User: The target is a nucleotide pyrophosphohydrolase from Gammaproteobacteria: MESFKALFDIARRKAEYDKNNTWYRGSETYFDALHKELEEVSEEIAKERLCYLEDELGDVLWNYLNILMALEKEQGIDPYSVLNRAVEKYQARVTAIENNGSWAEVKADQKEKLQQEYQGKMNEN

The starting design is a 68-residue minibinder: SDEERRERLFQRLFRQMQRLLRRYANSTDEDEQFFYAFAMSLTGLAMDAAAEPGGNLRLAEAILAMFQ

A model of the two together, with the target as the first chain:
Amino acid sequence: MESFKALFDIARRKAEYDKNNTWYRGSETYFDALHKELEEVSEEIAKERLCYLEDELGDVLWNYLNILMALEKEQGIDPYSVLNRAVEKYQARVTAIENNGSWAEVKADQKEKLQQEYQGKMNEN
Amino acid sequence: SDEERRERLFQRLFRQMQRLLRRYANSTDEDEQFFYAFAMSLTGLAMDAAAEPGGNLRLAEAILAMFQ
């Protein structure tokens, strides 16, 4: 857990420096990098080289954090709201399975509720 | 068979998700909670991949390994 906190703090520090960087394309830079790192993770799984796989998985996490920092500045997302939504979503799906329900049915219901939330905000102007 | 592989993978990911939810619920540190929620997000994507015919099982297995 200390390693994640350290990585998160490093990403915030870098985001402050990047706002003066003329070559920085915002979240798109890290999004492109994330696509590449996911391909490399897939390749390393096939090669069964543990230290290289661990290295690539760290890069996935790093790029994800930088995307969140950039989108916070660009679009005003709240990184903690992103995580809270994920927890609520997956808690409900896991609970459904534990009660002999369906992952797919809860997933479909959650998509409908998200659309209703979006439409409610549009109607508020 | 492919169906058996998918079912075993889905069950392993489900148990991982249960562990992550318990750790999230027991945590009082926001950075720990951030990490557990991140891990849950990736695990959820892996469960989707395992649940669907033709889903990317290599990606799902990578995500399972990431949070052991």

Where do they meet?

Reply: The binder's three helices cover a mostly helical target surface, from Phe4 and Leu61 across Leu83, Val87 and Val94 to Trp103 and Lys107. All structures and binding outcomes here are computed predictions, not measurements.

User: What do the binder mutations E32L and R58W do?

Reply: Glu32 rests on target Met1, and Arg58 grazes target Ser42, Ile45 and Ala46. Predicted affinity hardly moves, so the start remains the current lead. Trp58 meets target Ile45 while Leu32 has no lasting partner, perhaps an even trade.

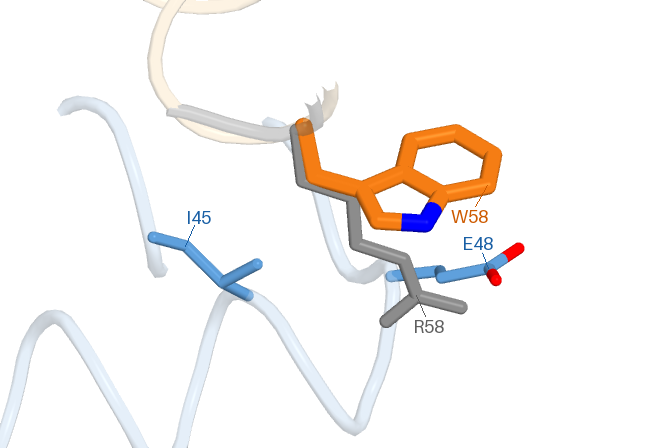
R58W near target Ile45 and Glu48, with the old side chain gray, the new one orange and target residues blue. Throughout, dashed lines are the polar contacts of just the one model drawn; the text goes by what most predictions agree on, which may be fewer bonds.

User: And F14L?

Reply: Phe14, in helix 1, lies against target Val94, Ile97 and Glu98. The design comes out level in the prediction. Leucine keeps the two hydrophobic partners, which may be enough.

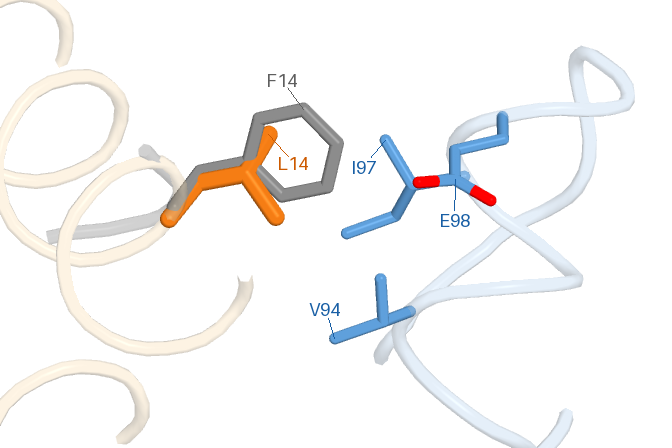
F14L beside target Val94, Ile97 and Glu98.

User: What about Y24N with A37M?

Reply: Tyr24 covers target Val87, and Ala37 meets target Leu83. The pair is computed to be unfavorable. No reliable pose emerges, so lost aromatic packing and crowding by methionine are only possibilities.

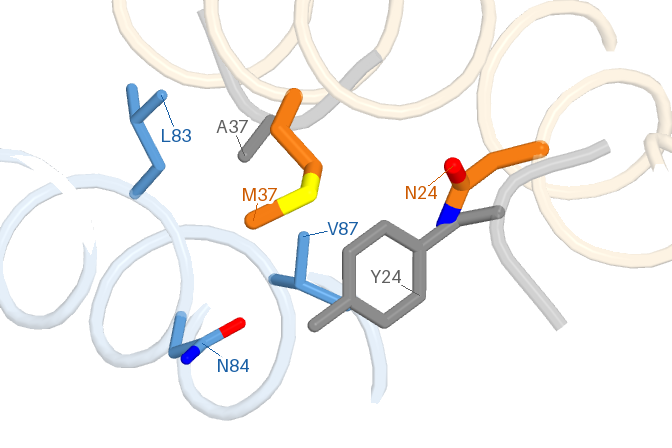
Y24N and A37M with target Leu83, Asn84 and Val87.

User: M17S together with F35V?

Reply: Met17 contacts target Tyr90 and Val94, and Phe35 contacts target Met1 and Phe4. Predicted affinity is essentially unchanged. Ser17 only brushes Val94, while Val35 keeps both partners and adds target Lys5. Neither large side chain seems essential.

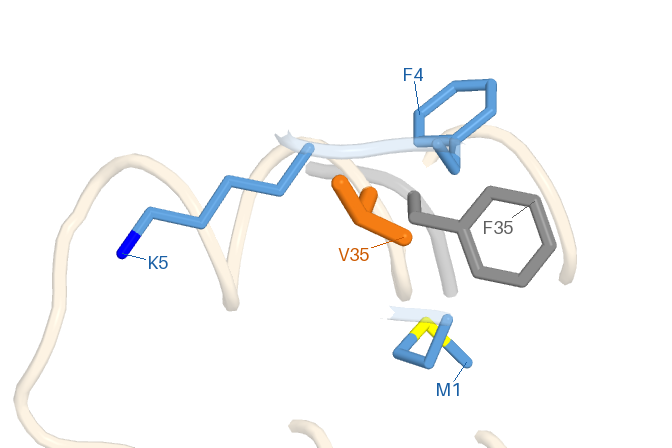
F35V near target Met1, Phe4 and Lys5.

User: How about L21V and A62T?

Reply: Leu21 touches target Gln91 and Val94, and Ala62, in helix 3, touches target Ile45. This design comes out ahead in the prediction and becomes the current lead. Val21 keeps only Gln91, Thr62 settles against target Val41, and binder Arg58 hydrogen-bonds to target Ser42. Helix 3 may sit more snugly, though this pair alone cannot assign credit.

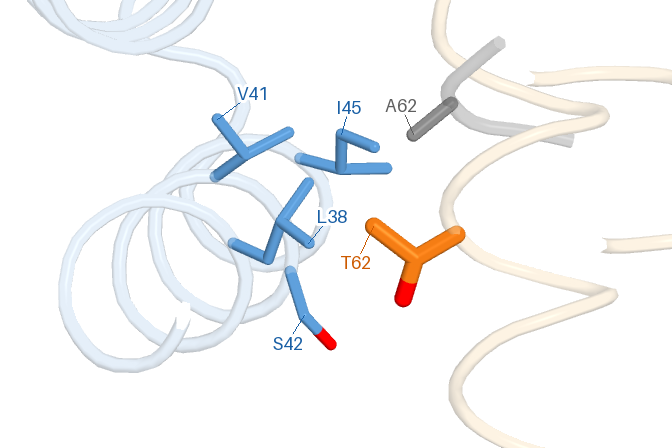
A62T among target Leu38, Val41, Ser42 and Ile45.

User: What happens with F34Y?

Reply: Phe34, in helix 2, nestles among target Phe4, Phe8, Leu65 and Leu83. Predicted affinity rises, and the mutation joins the current lead. Tyr34 contacts target Phe4, Tyr80 and Leu83. Its hydroxyl forms no evident hydrogen bond, so the shifted ring packing may be responsible.

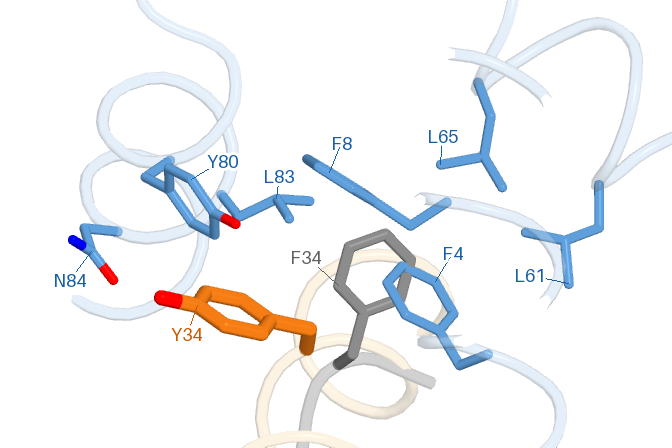
F34Y among target Phe4, Phe8, Leu61, Leu65, Tyr80, Leu83 and Asn84.

User: Q18R plus M40I?

Reply: Gln18 hydrogen-bonds to target Glu98, and Met40 leans on target Val87. The design falls far behind in the prediction. Yet Arg18 forms a salt bridge with Glu98, and Ile40 reaches both Val87 and target Tyr90. These contacts don't explain the loss, and either mutation could cause it.

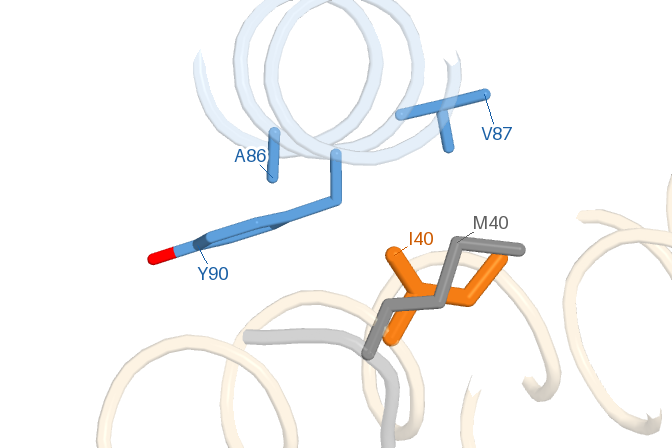
M40I beside target Ala86, Val87 and Tyr90.

User: And M17K with M47I?

Reply: Met17 sits on target Tyr90 and Val94, and Met47 on target Trp103. Together the mutations are computed to be strongly unfavorable. The pose becomes uncertain. A charge against hydrophobic surface could be costly, as could a shorter, branched side chain at 47.

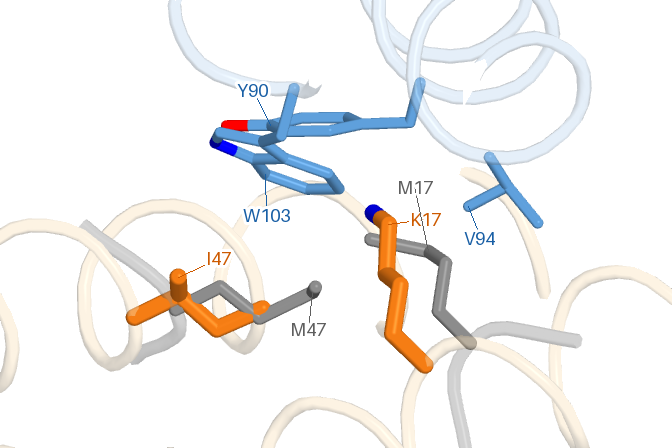
M17K and M47I with target Tyr90, Val94 and Trp103.

User: What does F38V do?

Reply: Binder Phe38 presses on target Leu61 and Tyr64. Predicted affinity falls sharply. Valine touches target Phe4 and Tyr64 but misses Leu61, probably leaving a gap where the ring was.

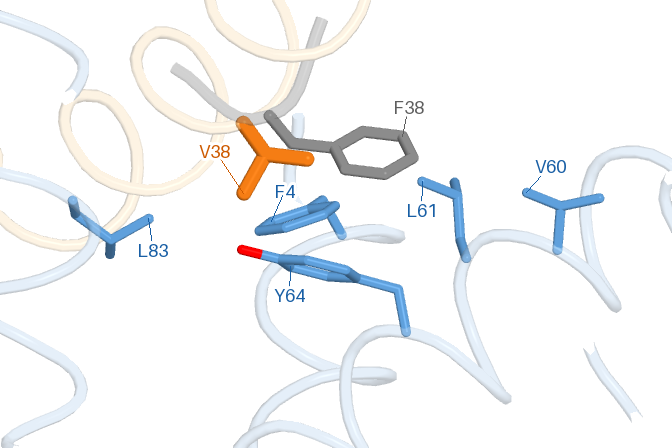
F38V among target Phe4, Val60, Leu61, Tyr64 and Leu83.

User: Y34R combined with L42Y?

Reply: Tyr34 lies against target Phe4, Tyr80 and Leu83, while binder Leu42 skims target Val60. This design trails the current lead in the prediction. Arg34 keeps the same neighbors, and Tyr42 reaches target Tyr64. Arginine's charge may suit that hydrophobic cluster poorly, but Tyr42 could also be responsible.

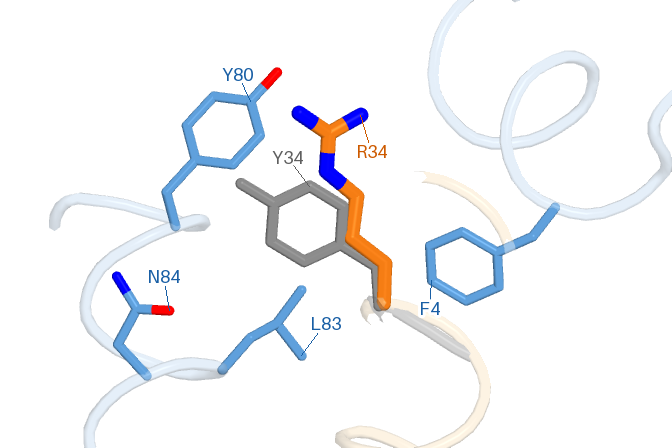
Y34R beside target Phe4, Tyr80, Leu83 and Asn84.

User: What about E32D?

Reply: Glu32 now has only a glancing contact with target Met1. The mutation is computed to be very unfavorable. No dependable pose remains, which so faint a contact can't explain. Leucine was tolerated in a pair, so aspartate's weak helix-forming tendency may be the trouble.

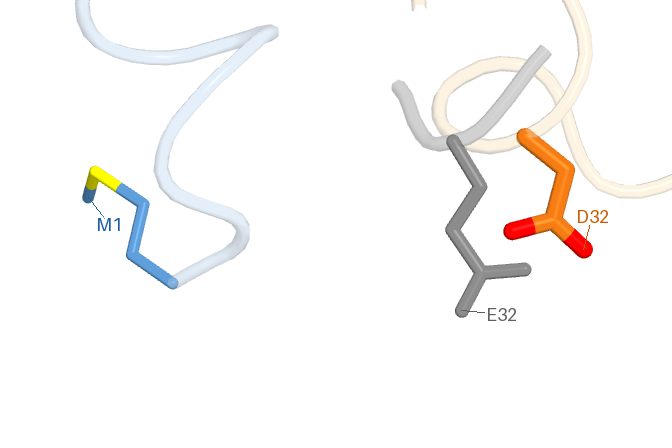
E32D near target Met1.

User: And M66L?

Reply: Met66, in helix 3, spans target Leu57 and Val60. Predicted affinity falls. Leucine retains only Leu57, suggesting that methionine's longer reach matters.

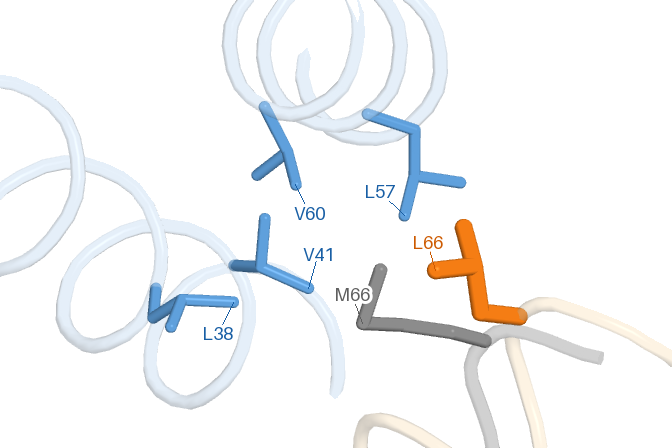
M66L among target Leu38, Val41, Leu57 and Val60.

User: How does F38Y fare?

Reply: Again the binder's Phe38 ring starts against target Leu61 and Tyr64. The mutation is computed to be favorable and enters the current lead. Tyrosine keeps both contacts, adds target Phe4 and hydrogen-bonds to the backbone of Leu61. It likely fills the space valine could not, with its hydroxyl anchoring the ring.

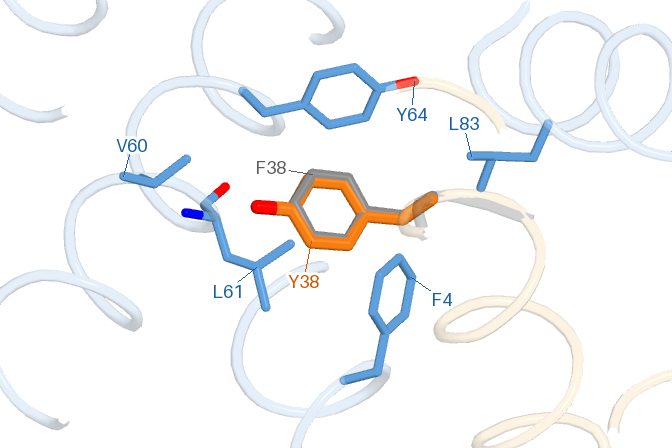
F38Y among target Phe4, Val60, Leu61, Tyr64 and Leu83.

User: What about T62H?

Reply: Thr62 fits against target Val41 and Ser42. The design comes out far behind in the prediction. Histidine holds no stable target contact, and binder Tyr38 loses its hydrogen bond. The bulkier ring may push the binder out of position.

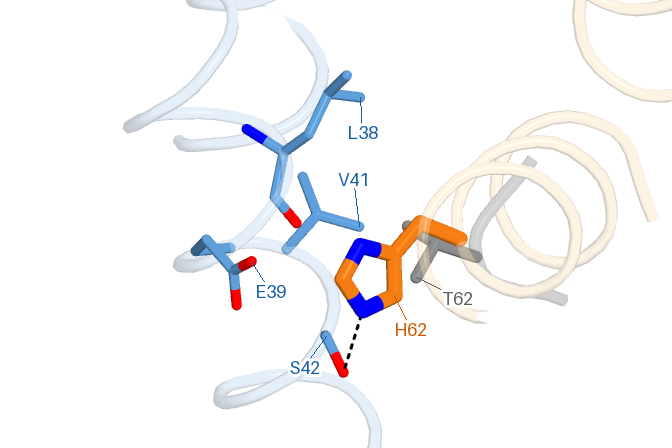
T62H near target Leu38, Glu39, Val41 and Ser42.

User: And M17K by itself?

Reply: Met17 still rests on target Tyr90 and Val94. Predicted affinity falls steeply. No trustworthy pose appears, so lysine is disruptive even without M47I. Since serine was tolerated in a pair, burying a charge is a likelier cause than losing methionine.

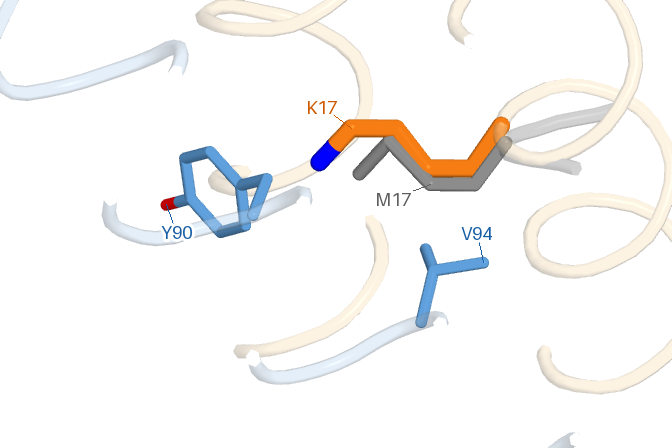
M17K beside target Tyr90 and Val94.

User: What does T62A do?

Reply: It restores the starting residue where Thr62 meets target Val41 and Ser42. The reversal is computed to be strongly unfavorable. Alanine merely grazes those two and target Ile45. Threonine therefore matters in the current lead, apparently filling a space too large for alanine and too small for histidine.

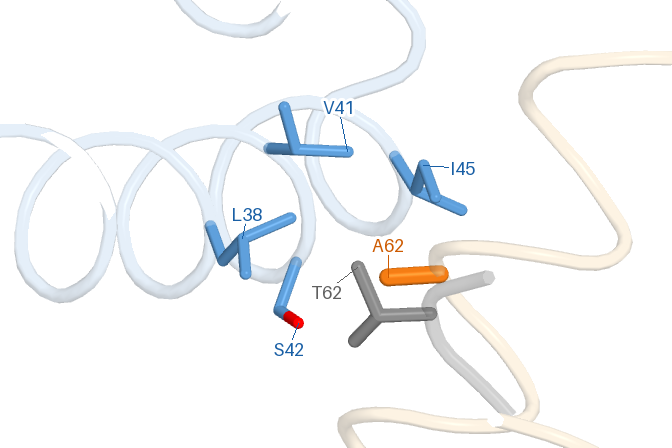
T62A among target Leu38, Val41, Ser42 and Ile45.

User: A65V?

Reply: Binder Ala65 touches target Ile45. Predicted affinity holds steady. Valine meets the same residue, and its extra bulk seems to add little.

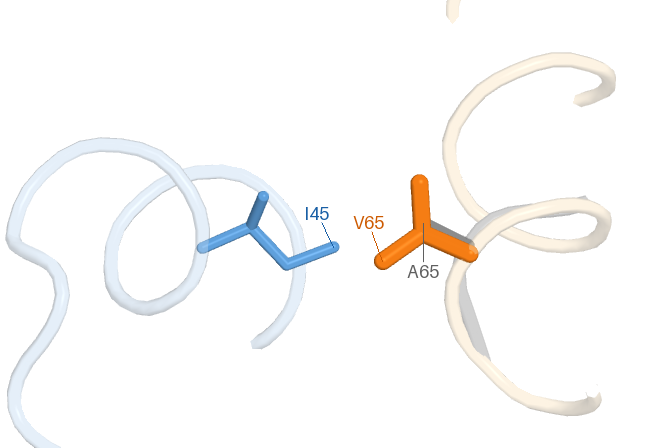
A65V beside target Ile45.

User: How about L59T?

Reply: Leu59 is only just in reach of target Leu38. The design ties with the current lead in the prediction. Threonine has no persistent partner, but there was probably little to lose.

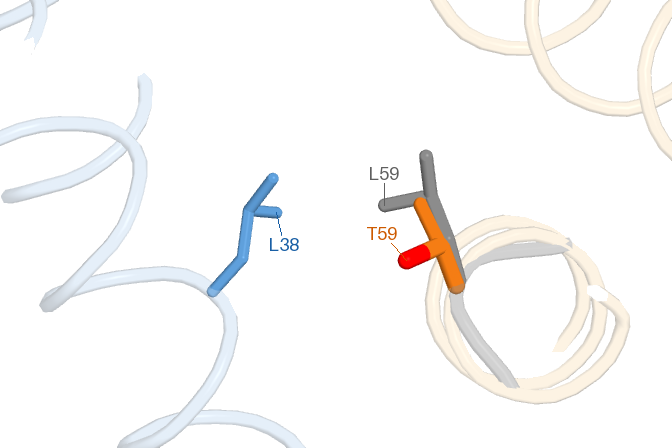
L59T near target Leu38.

User: And F35A?

Reply: Phe35 lies against target Phe4. The design comes out behind in the prediction. Alanine still touches Phe4 but presumably covers less of it. Valine's earlier tolerance, alongside M17S, suggests that moderate hydrophobic bulk may suffice.

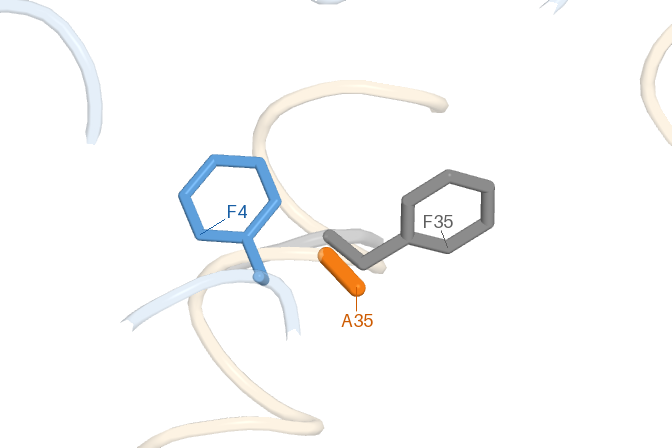
F35A beside target Phe4.

User: Which design is best overall?

Reply: The one carrying L21V, F34Y, F38Y and A62T. It comes out far ahead of the start in the prediction, with a confidently modelled interface.

Its sequence is: SDEERRERLFQRLFRQMQRLVRRYANSTDEDEQYFYAYAMSLTGLAMDAAAEPGGNLRLAETILAMFQ

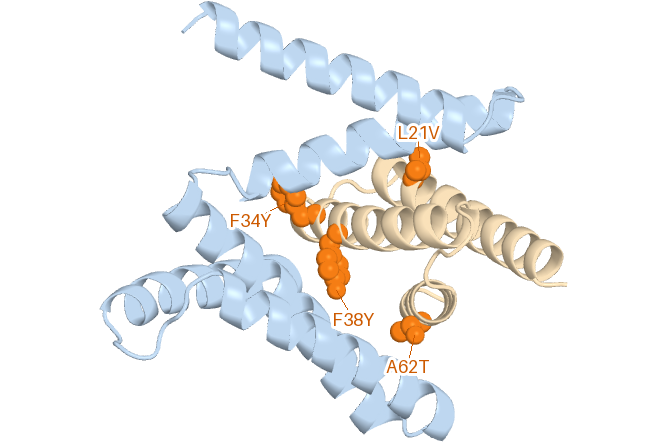
The final complex, with the target pale blue, the binder pale orange and side chains that differ from the start as orange spheres.

User: So what does this target want from a binder?

Reply: The predictions favor tyrosines at binder positions 34 and 38, the first against target Phe4, Tyr80 and Leu83, the second against target Leu61 and Tyr64 with a backbone hydrogen bond. They also favor threonine at 62 against target Val41 and Ser42, methionine at 66 across target Leu57 and Val60, and a hydrophobic side chain larger than alanine at 35.

Binder Phe14 and Met17 cover target Val94, though smaller uncharged residues appear acceptable, and positions 59 and 65 show some freedom. Binder Asp48 and Glu52 form modelled salt bridges with target Lys107, but their contribution is untested.

The predictions disfavor lysine at 17, aspartate at 32, alanine at 35, valine at 38, alanine or histidine at 62, and leucine at 66. Y24N with A37M, Q18R with M40I, and Y34R with L42Y are computed to be unfavorable as pairs, with no single mutation to blame on this evidence.